# Designing a minibinder against a Corynebacterium DUF3349 protein

The target, a DUF3349 domain-containing protein from Corynebacterium (possibly just one domain of it): MNKDFFSWVEEYLADGDWPSLYDVYRFFGYDPFAPTREEIAASINAIFATGKLKIMLVNPVIKKVFTPGEADVEEVIEEVASQDPDFSMMAYFIDVIKD

The starting design, a 71-residue helical minibinder: SLVKAHARNVKILEDMVKAGGYTEKEKQELIGRIEKPISFNEGLYAASGDEEFNRLVQKLKRIHKAAEKLN

The site on the target has a hydrophobic stretch that includes W18, V58, P60, F87, M89, M90 and F93, with Y12, Y22 and F33 nearby. It also has acidic residues: D15, D17 and D23 in one group, D84 and D86 in another. The binder meets it with its N-terminus and first two helices.

Every structure and effect on binding described here comes from computation, not from an experiment. Each trial mutates the best design so far and is compared with it.

## Helix 2 beside target D86

Trial 1 is R33H. If I had to sum up its predicted binding in a word, it'd be "better". Binder R33 lies against target F33 and forms a salt bridge with target D86. Histidine keeps the F33 contact, packs against D86 and hydrogen bonds to it. My inference is that a compact ring fits between these residues better than a long, flexible arginine.

Helix 1 contacts shift too. Binder L2 gains target P60, while binder K4 loses its salt bridge to target D15, H6 its packing on target F93, and R8 its hydrogen bond to the target W18 backbone. R33H is carried forward.

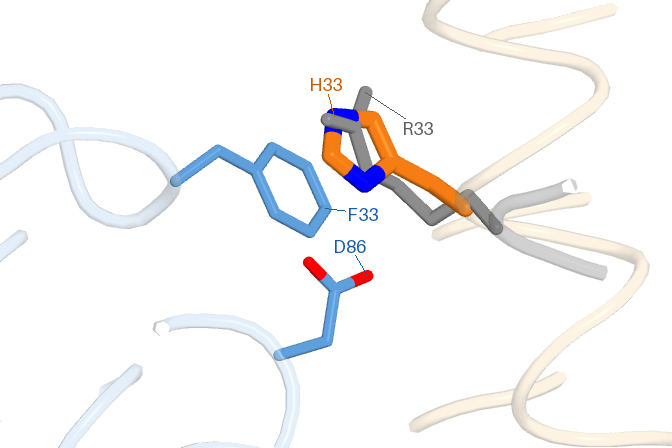
R33H beside target F33 and D86, with the old side chain in gray, the new one in orange and target residues in blue. In every panel, a dashed line is a polar contact in that particular model; some don't hold up in repeat predictions, and the text doesn't count them.

## Helix 1 and the neighboring contacts on helix 2

Trial 2 is H6W. Re: this mutation, the binder is predicted to hold the target far more loosely. Binder H6 rests on target M90 and hydrogen bonds to its backbone. With tryptophan, there is no reliable model of the complex, so I can't describe new contacts. The larger ring may be unable to reach that backbone without crowding its neighbors. H6 stays.

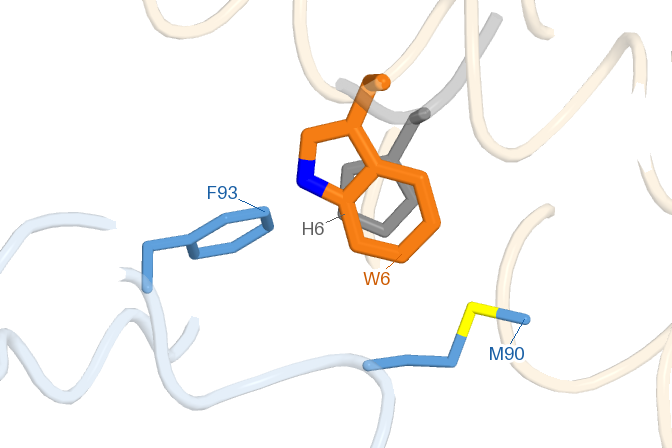
H6W with target M90 and F93.

Trial 3 is L2N. In this variant, predicted recognition of the target is much poorer. Binder L2 sits among target W18, V58, P60 and F93, all hydrophobic, and the asparagine version finds no convincing placement. Asparagine is near leucine in size, but burying its amide among these residues would probably cost hydrogen bonds to water with little in return. Leucine is kept.

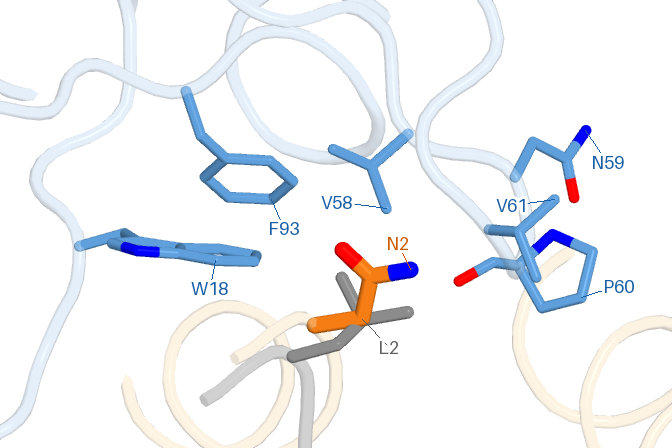
L2N laid onto the earlier design's pose, with target W18, V58, P60 and F93 among the residues drawn.

Trial 4 combines R8D, I12V and A47E. Scoring them suggests much poorer binding, and the docking becomes uncertain. Beforehand, binder R8 packs against and hydrogen bonds to target Y12, I12 touches target Y22 and M89, and A47 rests on target P60. Aspartate would bring negative charge near target D17 and D23, valine shortens a hydrophobic contact, and glutamate puts a charge by a proline ring. Any of these could hurt, and the trial can't separate them. None is kept.

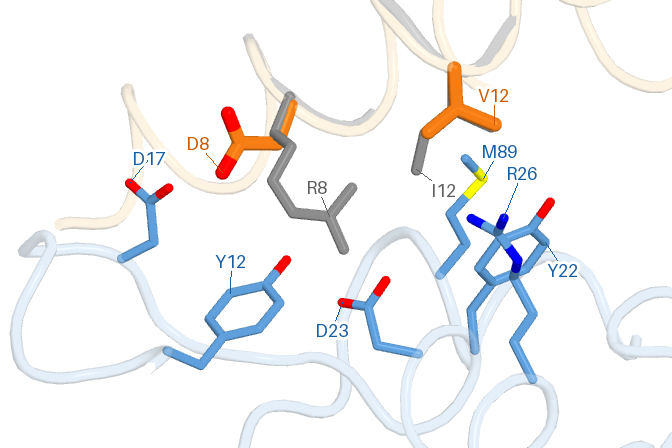
I12V and R8D laid onto the earlier design's pose, with target Y12, D17, Y22, D23 and M89 among the residues drawn.

Trial 5 is H33N. For this variant, the predicted strength of binding shrinks sharply. Binder H33 packs on target F33 and D86 and hydrogen bonds to D86, whereas N33 gives no dependable pose. Asparagine can donate a hydrogen bond too, so that ability alone seems insufficient. Histidine and arginine both offer more reach and a broader flat group, which may be what this spot needs. H33 remains.

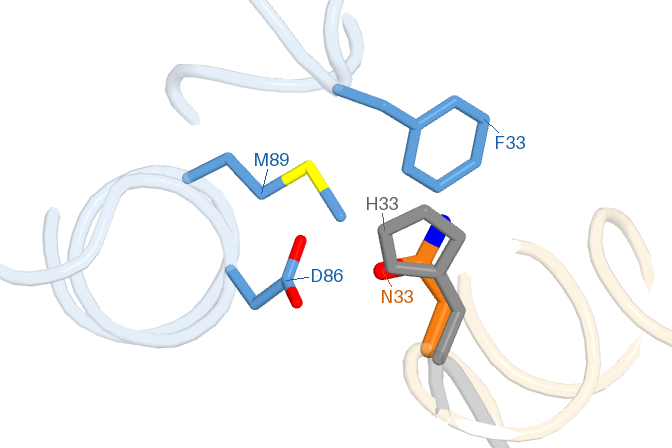
H33N with target F33, D86 and M89.

Trial 6 is L44G. My short summary of the prediction is "much worse". Binder L44 covers target P60, and with glycine the model can't settle on a binding arrangement. Glycine removes the side chain and also favors helices poorly, so lost packing and a looser helix 2 are both plausible causes. The mutation is dropped.

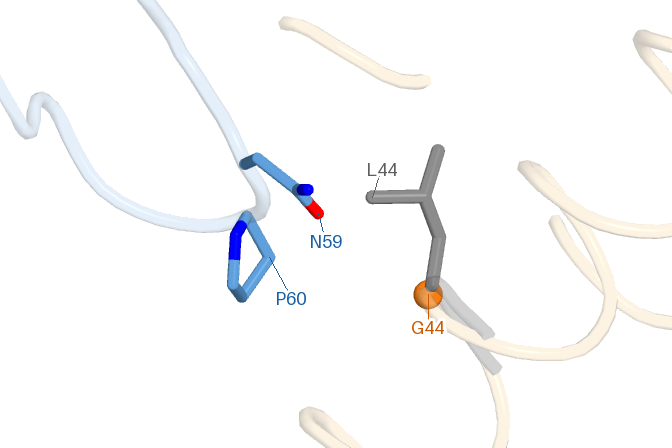
L44G laid onto the earlier design's pose, beside target N59 and P60.

Trial 7 is H6I. As for this one, it is expected to bind the target far more loosely. Again no trustworthy complex emerges. Isoleucine could in principle pack on target M90, but its side chain can't make histidine's hydrogen bond to that residue's backbone. Taken with H6W, this suggests position 6 needs a polar group in the right place on a ring of modest size. H6 is retained.

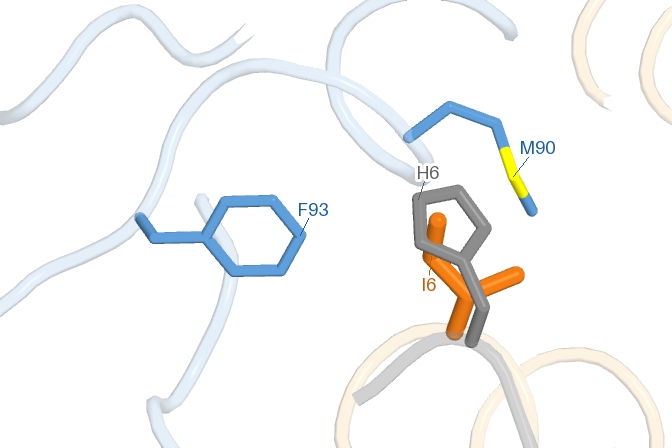
H6I with target M90 and F93.

Trial 8 is N9D. Modelled recognition of the target is far poorer in this variant. Binder N9 lies against target M89 and hydrogen bonds to its backbone, while D9 leaves the pose unresolved. Aspartate has almost the same shape but lacks the amide NH2. If asparagine donates to a backbone carbonyl, the swap would put two acceptors face to face, and it adds negative charge near an acidic surface. N9 stays.

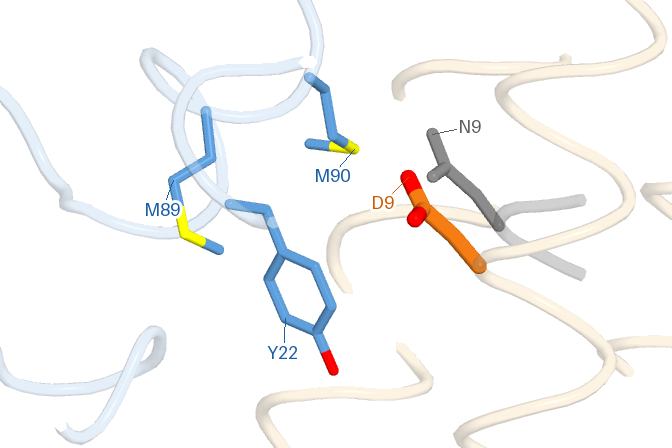
N9D with target Y22, M89 and M90.

## The N-terminal end and the face of helix 1

Trial 9 is S1R. Scoring it points to much poorer binding. Binder S1 makes a backbone-to-backbone hydrogen bond with target G16. Arginine loses that bond and instead lies against target G16 and W18, while binder R8 regains its bond to the W18 backbone. The long side chain may pull the terminus out of register, though the contacts don't fully explain so large a drop. Serine is kept.

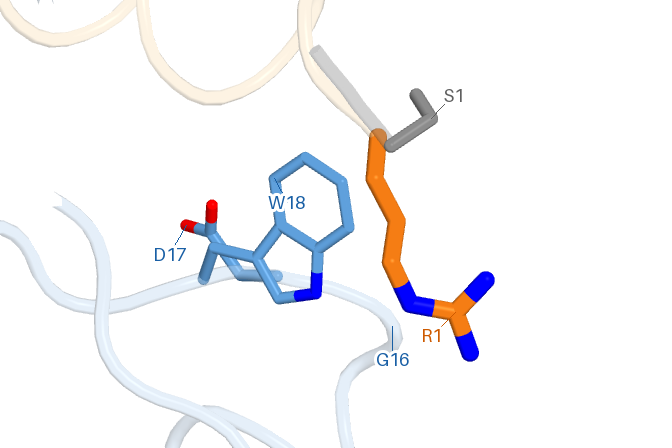
S1R with target G16, D17 and W18.

Trial 10 is A5G. Here the computed strength of binding falls steeply. The methyl group of binder A5 touches target F93, and without it there is no credible docked model. As with L44G, the cost could come from lost packing, a more flexible helix, or both. A5 remains.

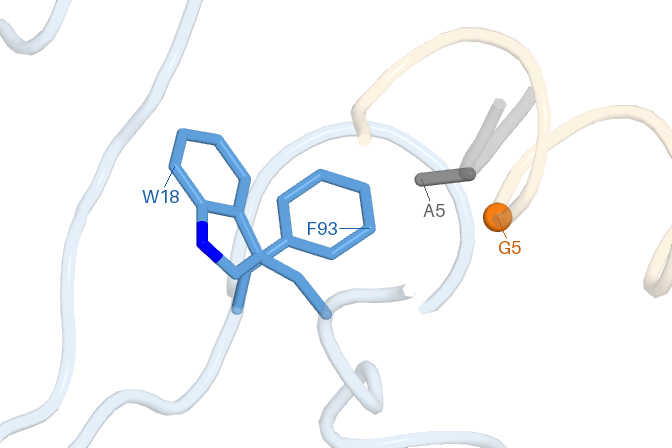
A5G with target W18 and F93.

Trial 11 combines R8M, N9W and A47I. Summed up briefly, the prediction is "far worse". Binder R8's hydrogen bond to target Y12, N9's bond to the target M89 backbone and A47's contact with target P60 give way to a complex too uncertain to read. Methionine removes a charge and its hydrogen bond donors, tryptophan replaces a small amide with a bulky ring, and isoleucine adds volume. N9D already suggests that position 9 is sensitive, but I can't assign blame here. All three are discarded.

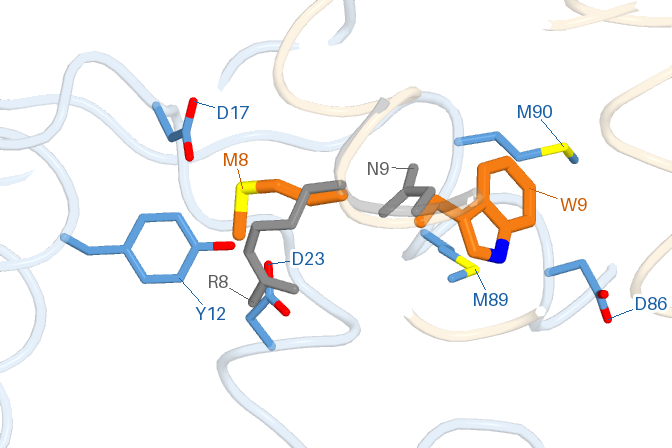
R8M and N9W laid onto the earlier design's pose, with target Y12, D17, D23, M89 and M90 among the residues drawn.

## Helix 2 around target D84 to M90

Trial 12 is K36F. Re: this swap, the model has it binding the target far more loosely. Binder K36 packs on target D84, D86 and M90 and forms salt bridges with both aspartates. Phenylalanine keeps the packing and adds target F87, and binder N9 picks up target M90, but the salt bridges are gone. Extra hydrophobic contact apparently can't pay for covering carboxylates with no positive partner. K36 stays.

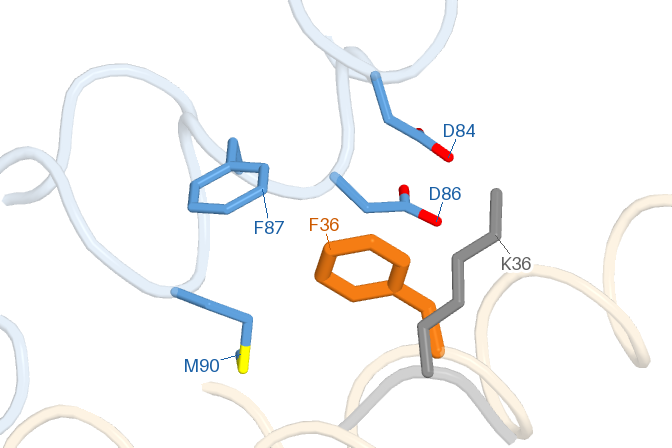
K36F with target D84, D86, F87 and M90.

Trial 13 is P37M. In this variant, predicted recognition of the target is better. Binder P37 touches only target M90, while methionine reaches both M89 and M90. Binder R8 regains its hydrogen bond to the target W18 backbone, and binder K36 stops touching target M90. A flexible hydrophobic chain likely suits these neighboring methionines, and replacing proline also restores a backbone NH within helix 2. P37M joins R33H in the best design so far.

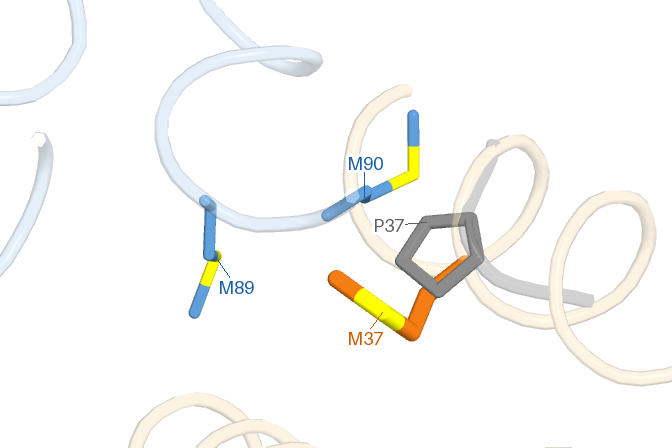
P37M with target M89 and M90.

Trial 14 combines H33R, M37A and I63L. Scoring the set suggests much poorer binding. Binder R33 packs on target F33 and D86, with a salt bridge to D86 in place of histidine's hydrogen bond. A37 loses target M89 and only grazes M90. Position 63, on helix 3, has no persistent target contact with either side chain. The drop is consistent with undoing both earlier gains, although each mutation's share is unknown. The set is dropped.

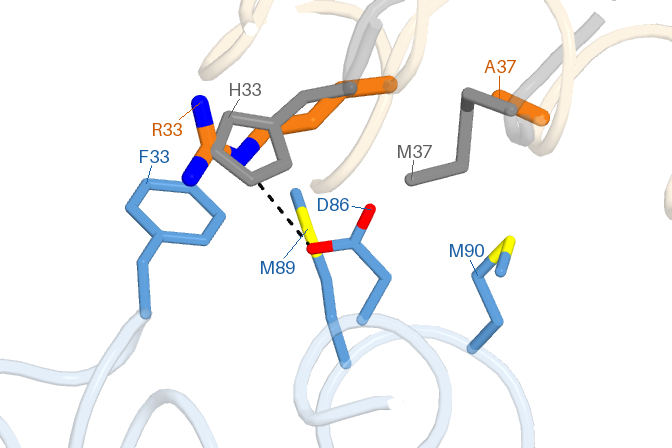
H33R and M37A with target F33, D86, M89 and M90.

## Binder positions outside the contact surface

Trial 15 combines T23S, K25A and N41V. For this variant, the predicted strength of binding grows. Binder position 23 is in a loop and positions 25 and 41 are on helix 2, and none touches the target consistently before or after. Elsewhere, binder H6 gains packing on target F93, F40 on target P60, and L44 on target N59. The helices may seat a little differently, but direct contacts don't explain the gain or show which mutation matters. All three are carried forward.

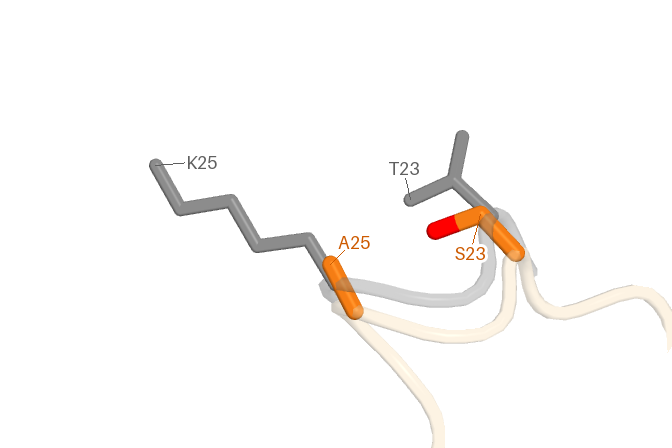
T23S and K25A, with no target residue close enough to be drawn.

## The acidic patches and the surface around target P60

Trial 16 combines R8N, H33L and K36N. If I had to sum up the prediction, it'd be "much worse". In the best design so far, binder R8 forms salt bridges with target D17 and D23, packs on target Y12 and bonds to the target W18 backbone. Binder H33 hydrogen bonds to target D86, and K36 pairs with target D84 and D86. The variant can't be placed with any confidence. It gives up charge pairing at both acidic patches, a plausible cause, though no mutation is isolated. None is adopted.

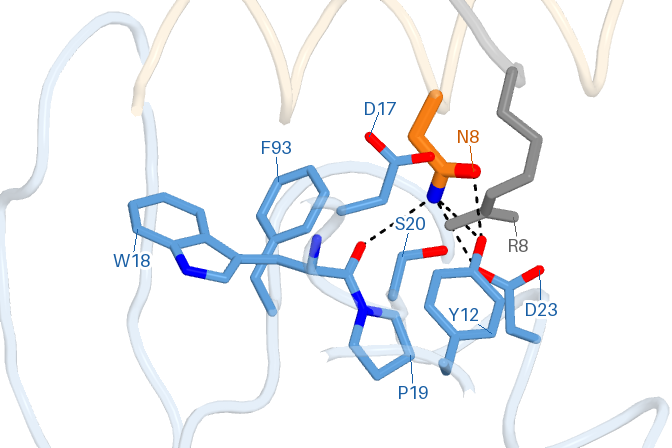
R8N with target Y12, D17, W18 and D23 among the residues drawn.

Trial 17 combines L2K, I12V and K36S. With these, the binder is expected to grip the target far more loosely, and no well-defined complex appears. Lysine brings a charge to where binder L2 meets target W18, V58 and F93. Valine offers less than I12 to target Y22 and M89, and serine can't replace K36's salt bridges to target D84 and D86. This agrees with L2N and K36F, but I12V is never tested alone and could be harmless. The set is discarded.

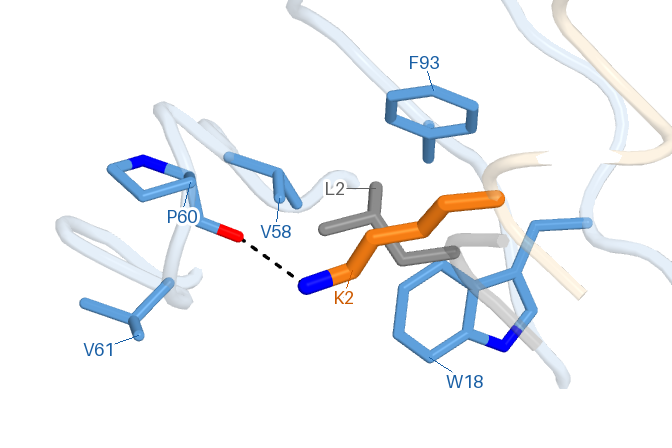
L2K with target W18, V58, P60, V61 and F93.

Trial 18 is A47V. In this variant, predicted recognition of the target is essentially intact. Binder position 47 touches target P60 as either alanine or valine and finds no new partner. There seems to be room for a slightly larger side chain but little to gain from it, so A47 stays.

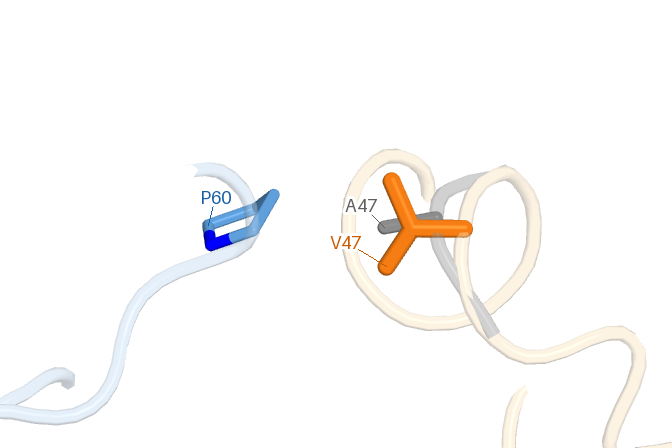
A47V beside target P60.

## What this target wants from a binder

The best design overall comes from trial 15 and carries T23S, K25A, R33H, P37M and N41V. Its interface is modelled with confidence, and it is predicted to bind far better than the start.

Its sequence: SLVKAHARNVKILEDMVKAGGYSEAEKQELIGHIEKMISFVEGLYAASGDEEFNRLVQKLKRIHKAAEKLN

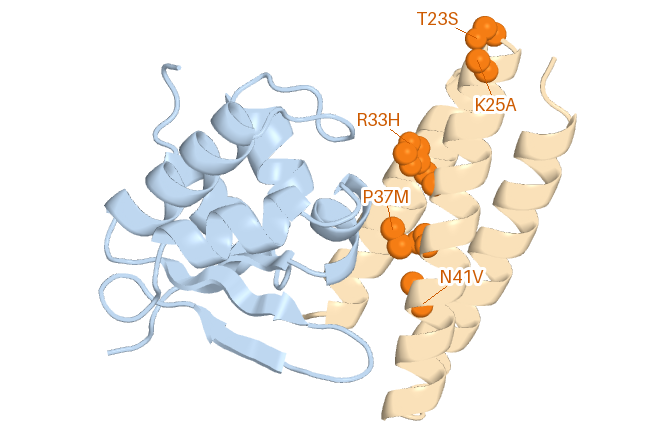
The whole final complex, with the target in pale blue, the binder in pale orange and side chains that differ from the start as orange spheres.

The predictions favor hydrophobic side chains over the target's hydrophobic stretch: binder L2 among target W18, V58 and F93, A5 against F93, M37 across M89 and M90, and L44 on P60. Alanine and valine do about equally well at binder position 47. Binder F40 packs broadly around target P60, F87 and M90, but it is never mutated, so its importance is inferred from the structure alone.

They also favor well-placed polar groups: binder H6 and N9 bonding to the target backbone at M90 and M89, and serine at position 1, whose backbone pairs with target G16. At the acidic patches, they prefer binder K36 by target D84 and D86, and H33 over arginine or asparagine beside D86. Binder R8 by target D17 and D23 looks worth keeping, though it is only ever changed alongside other residues.

They disfavor a polar residue at binder position 2, glycine at 5 or 44, a negative charge at 9, and trading the hydrogen bond at 6 or the salt bridges at 36 for hydrophobic bulk.